# Minibinder design against a Mesorhizobium PAS domain-containing protein

The target is a PAS domain-containing protein from an unclassified Mesorhizobium.

Target sequence: MATKPSRRVAKASDHPELATLSKLALASYETLEGALRATNAALEAQARRFETVIDSISQGICFFDPDERLILCNRRYAEIYRIPPEKLHAGAMLSEIVELRLAAETSPMTGDAYGFRKLGER

Starting binder: PQVRVYVYFRPRDAEDFPPPFALVYIPSGLTEEQLLRVMQRAVEAILEAIESGDDEPEPVEFPIP

Modelled complex:
Amino acid sequence: MATKPSRRVAKASDHPELATLSKLALASYETLEGALRATNAALEAQARRFETVIDSISQGICFFDPDERLILCNRRYAEIYRIPPEKLHAGAMLSEIVELRLAAETSPMTGDAYGFRKLGER
Amino acid sequence: PQVRVYVYFRPRDAEDFPPPFALVYIPSGLTEEQLLRVMQRAVEAILEAIESGDDEPEPVEFPIP
């Protein structure tokens, strides 16, 4: 059942130079994989420190992509506008967030979507 | 493509305006490292706008660093 189709690759025992090259290729791959893991861990640590910093700022901060979908929002934004944090997920539309802000305010806004109008400028 | 940073402050005489906030528009297609650098640069711009004391600071635009 476990018959290996060996078509184009000679066995390592038949060609010592090939066995050496295979060992060198594997070692290079393992070294690269280890470097990738370390780089990713460092990036994640930087991202966590960044999030701590933006949560310490007294203003609400939101980052959007060109399609006006949320990338990231600090906790201060949800607190200031009384938006449930689960509504501020990645991919949330700016228009939905503006509606949530309007719905959470205690007084009626007269005559302007002031936050939305300023956001749409340019 | 440019990153755009808008900082909105409550006018001193308008108590019914929302509290201050910042919006950052970021181009698509960035790597995670580029995105982090862009966000860090945007926060610097936000802090500079806050420190300026300007009630209506100009939007800041910068290329991907």

Structures and substitution effects come from a prediction model and its scoring of the interface, not from measurement.

## The binder's strands and neighbouring contacts

The first variant, Y8F, P20S and Y25F, is predicted to improve binding and becomes the parent sequence. Binder Phe8 leaves target Lys118 for Tyr114, Gly115 and Leu119, while Ser20, like the proline, only grazes the target. Binder Phe25 keeps target Phe64 and adds Leu94 and Leu119. Losing the hydroxyl plausibly suits these nonpolar neighbours, though no substitution is tested alone.

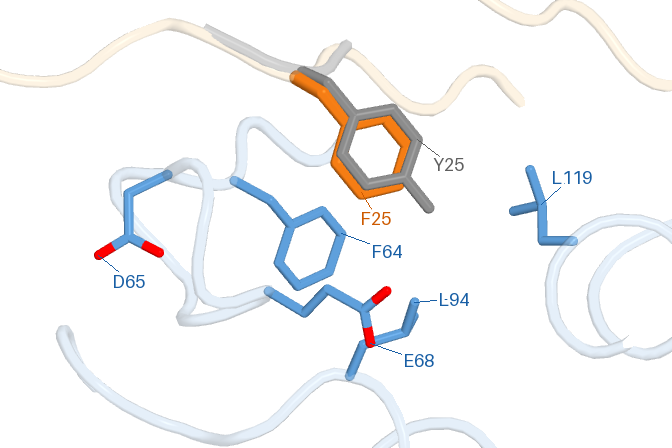
Y25F near target Phe64, Leu94 and Leu119, with the old side chain gray, the new one orange and target residues blue. The close-ups each come from a single predicted structure, whose polar contacts are dashed; only those that persist from model to model count as bonds in the text.

Combining F8H, L36F and I46R is far inferior by the score. The binder shifts, and its His8 has no steady contact. In the first helix, Phe36 keeps only target Phe50, where leucine also met Gln46 and Ala47. Binder Arg46 trades target Ile61 for a hydrogen bond to Gln59, which probably does not repay the lost packing.

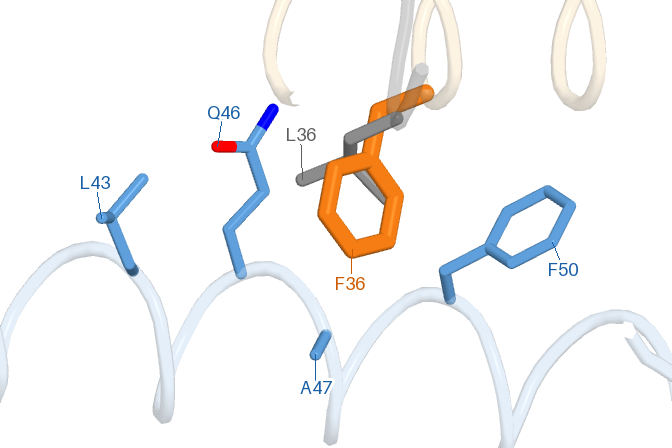
L36F beside target Gln46, Ala47 and Phe50.

F21M with S28F leaves the score about level, so the parent sequence stays. On the second strand, binder Met21 retains target Tyr77, Tyr81 and Arg101 but loses Tyr114 and Phe116. The binder's loop residue Phe28 extends from target Pro66 to Asp65 and Asp67. The two changes may offset each other, or both may matter little.

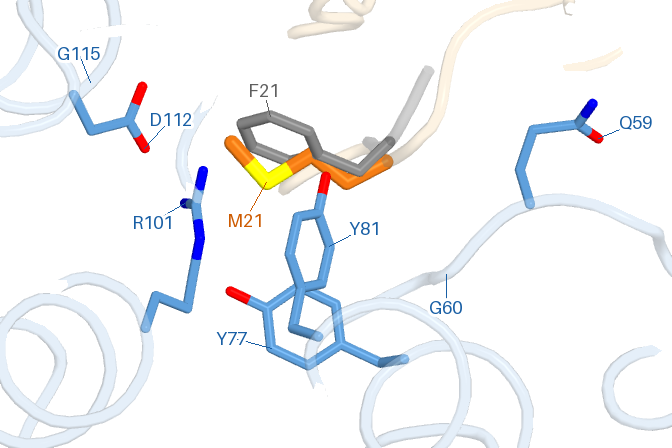
F21M near target Tyr77, Tyr81 and Arg101.

S20D with F21H is superior by the score, and both are carried forward. In a shifted pose, binder Asp20 forms a backbone hydrogen bond with target Gly60, and binder Pro19 gains one to target Gln59. Binder His21 gives up target Arg101, Tyr114 and Phe116, but packs against Gly60, Tyr77 and Tyr81 and hydrogen-bonds to Tyr81. A ring that can both pack and hydrogen-bond seems well matched to these tyrosines.

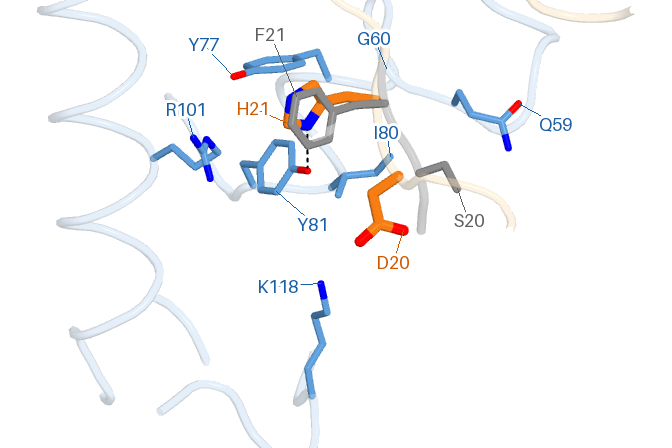
F21H and S20D near target Gly60, Tyr77 and Tyr81.

## The strand pairing and the helix beside it

The variant P11Q, V24Y and I50T is predicted to impair binding greatly. Binder position 11 has no steady contact before or after. Binder Tyr24 keeps valine's backbone bonds to target Cys62 and Phe64 and touches Ile61 as well as Phe63, while binder Thr50 hydrogen-bonds to target Gln59 instead of packing against it. The pose moves and binder Pro19 loses its bond, perhaps because tyrosine is too bulky here.

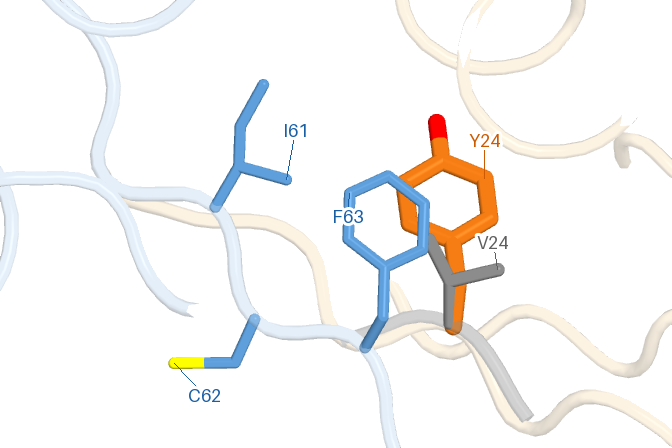
V24Y beside target Ile61, Cys62 and Phe63.

P27I and E33Q together are far inferior by the score, and the binder cannot be placed with confidence. In the parent sequence, Pro27 only brushes target Pro66 and Glu33 rests on target Leu43. Such light contacts do not explain the result, but proline may hold the binder's loop in shape.

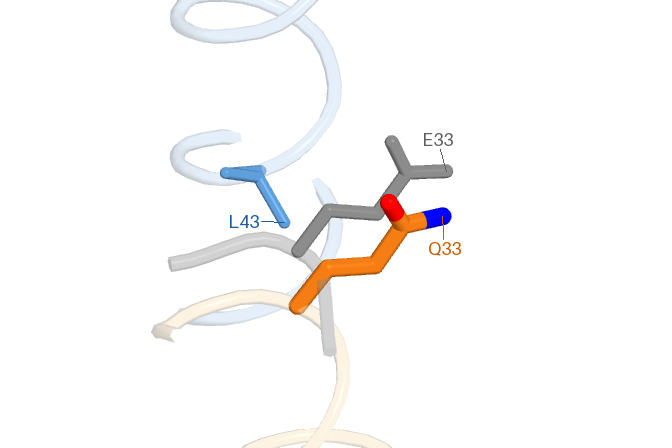
E33Q beside target Leu43.

A large loss of binding is predicted for V24T with Q40P, again without a reliable pose. Binder Val24 had packed against target Phe63, and binder Gln40 against target Phe50. Threonine puts a hydroxyl into a nonpolar contact, and proline tends to break a helix, so either could be responsible.

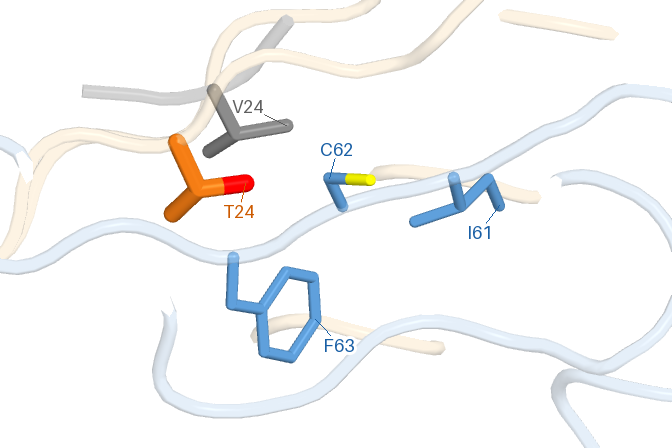
V24T beside target Ile61, Cys62 and Phe63.

Pairing V5I with D20S is predicted to impair binding. Neither residue at binder position 5 makes steady contact. Binder Ser20 only skims target Gln59 and Gly60, lacking the backbone bond that aspartate made, and binder Pro19 loses its bond as the pose shifts. This points to the loop, although an internal effect of V5I remains possible.

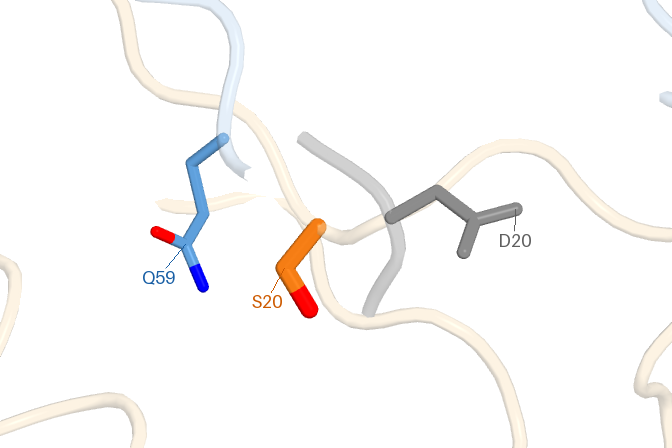
D20S near target Gln59, with the old binder laid onto the new pose.

A22E with S28F comes out far inferior by the score. Binder Glu22 keeps alanine's backbone bonds to target Gly60 and Cys62, and binder Phe28 again spreads from target Pro66 to Asp65 and Asp67, but the pose shifts. Since S28F appeared earlier in a neutral variant, the likelier cause is a long, charged side chain within the strand pairing.

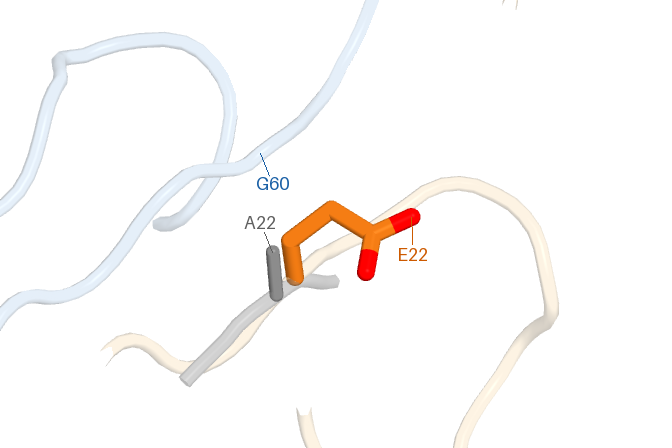
A22E near target Gly60, with the old binder laid onto the new pose.

The variant V24F, I26T and I50M is predicted to impair binding severely. Binder Phe24 and Met50 keep their predecessors' partners, while Thr26 holds its backbone bond to target Phe64 but no longer packs against Phe63. The pose shifts here too. Crowding at position 24 and lost nonpolar contact at 26 are both plausible causes.

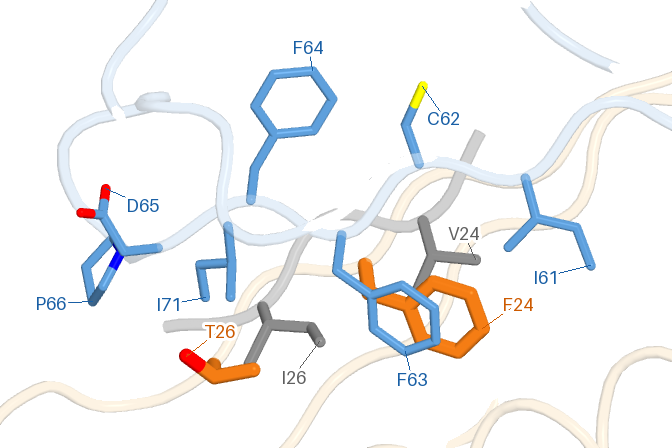
V24F and I26T near target Phe63 and Phe64, with the old binder laid onto the new pose.

With P27V, M39Y and L47W, the binder is far inferior by the score and has no dependable pose. In the parent sequence, Met39 sits among target Phe50, Phe63 and Leu72, Leu47 meets target Ile57, and Pro27 grazes target Pro66. Large rings may not fit these helix positions, though the loop proline is also lost again.

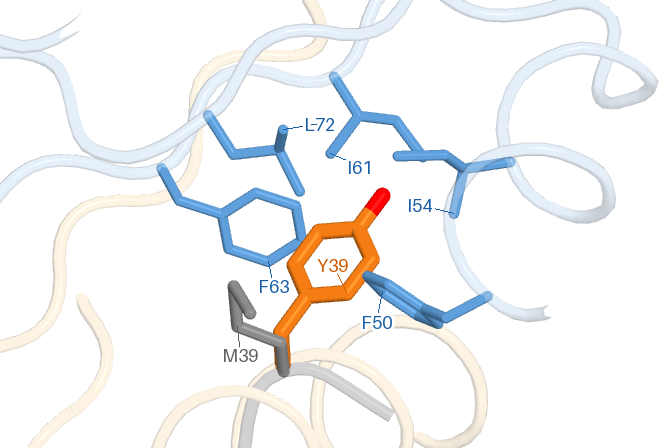
M39Y near target Phe50, Phe63 and Leu72, with the variant laid onto the earlier design's pose.

## The loop before the second strand and the helix face

D20R with E33I is predicted to leave binding about unchanged and is not adopted. Binder Arg20 keeps the backbone bond to target Gly60, packs against Ile80 and Tyr81, and forms a salt bridge with Glu105. Binder Ile33 meets target Leu43 as glutamate did. The added contacts bring no net gain, but position 20 apparently need not be acidic.

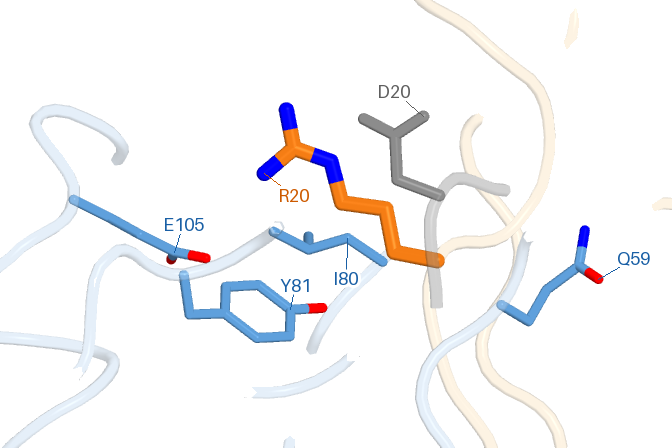
D20R near target Ile80, Tyr81 and Glu105, with the old binder laid onto the new pose.

Together, F9P, H21F and E32R are inferior by the score. Binder position 9 remains without steady contact, and binder Arg32 packs against target Leu43, which glutamate hardly reached. In the shifted pose, binder Phe21 keeps only target Gly60, losing both tyrosines and the hydrogen bond. This supports a role for histidine, although proline could also disturb the first strand.

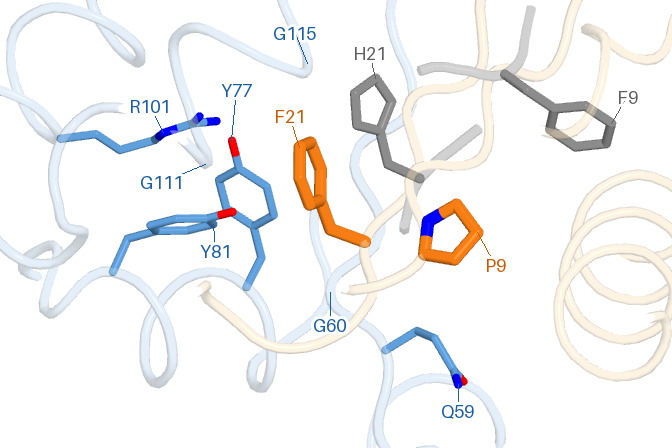
H21F and F9P, with target Gly60, Tyr77 and Tyr81.

P19N with Q40W scores about the same as the parent sequence, which is retained. The pose shifts, and binder Asn19 lacks proline's backbone bond to target Gln59, suggesting that this bond is not essential. Binder Trp40 keeps target Phe50 and adds Val53, so this helix position seems to have room for a large ring.

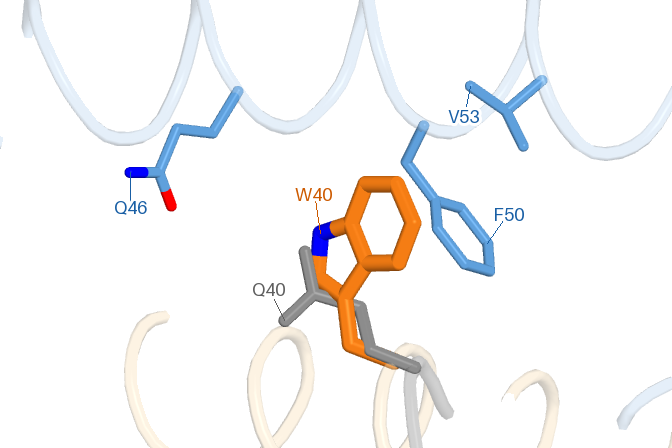
Q40W beside target Phe50 and Val53.

Little change in binding is predicted for E33F with L47I, and neither is kept. Binder Phe33 still lies against target Leu43, while binder Ile47 loosens leucine's contact with target Ile57. Position 33 has now accepted two very different replacements, making P27I the stronger suspect in the variant it shared with E33Q.

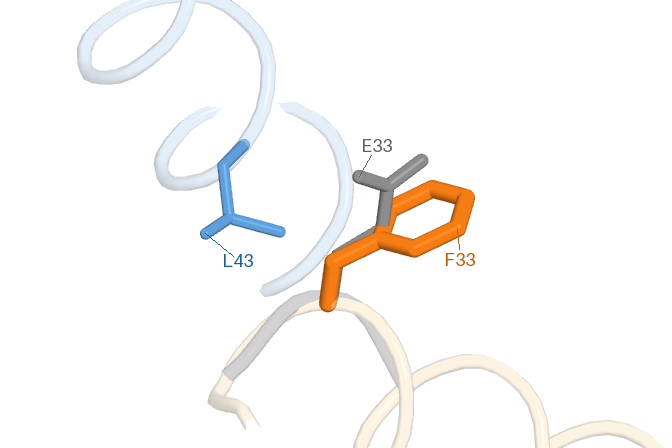
E33F beside target Leu43.

D20S with M39Q is predicted to impair binding. This time binder Ser20 keeps the backbone bond to target Gly60 and also hydrogen-bonds to Gln59, though the pose moves. Binder Gln39 retains target Phe50 and Phe63 but loses Leu72. A polar amide probably suits this hydrophobic patch less than methionine, but D20S may contribute too.

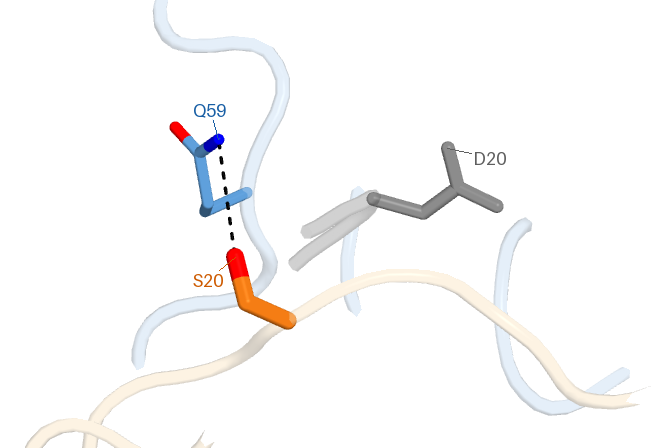
D20S near target Gln59, with the old binder laid onto the new pose.

## The resulting design

The best design is the fourth variant, which differs from the start by Y8F, P20D, F21H and Y25F. It is far superior to the start by the score, and its interface is predicted with confidence.

Final binder: PQVRVYVFFRPRDAEDFPPDHALVFIPSGLTEEQLLRVMQRAVEAILEAIESGDDEPEPVEFPIP

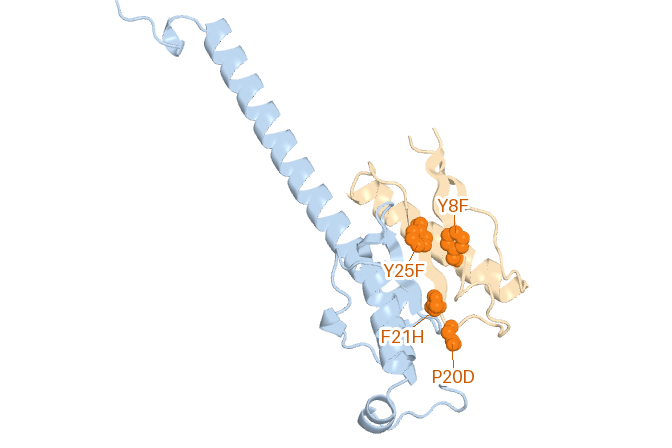
The final complex, with the target pale blue, the binder pale orange and side chains that differ from the start as orange spheres.

## What this target wants from a binder

Because substitutions came in groups, individual preferences are inferences. The predictions favor a strand pairing in which binder residues 20, 22, 24 and 26 make backbone hydrogen bonds with target Gly60, Cys62 and Phe64. Along the binder, they favor aspartate or arginine at 20, histidine at 21 beside target Tyr77 and Tyr81, and a small alanine at 22. Nonpolar Val24 and Ile26 suit target Phe63, and binder Phe25 suits target Phe64 and Leu94.

The binder's helix covers the hydrophobic surface around target Phe50, where the predictions favor keeping Leu36 and a flexible, nonpolar Met39. Binder positions 33 and 40 appear to accept large side chains. The predictions argue against aromatic or polar residues at 24, glutamate at 22, proline within the helix, and replacing binder Pro27. Added contacts alone do not reliably improve the score.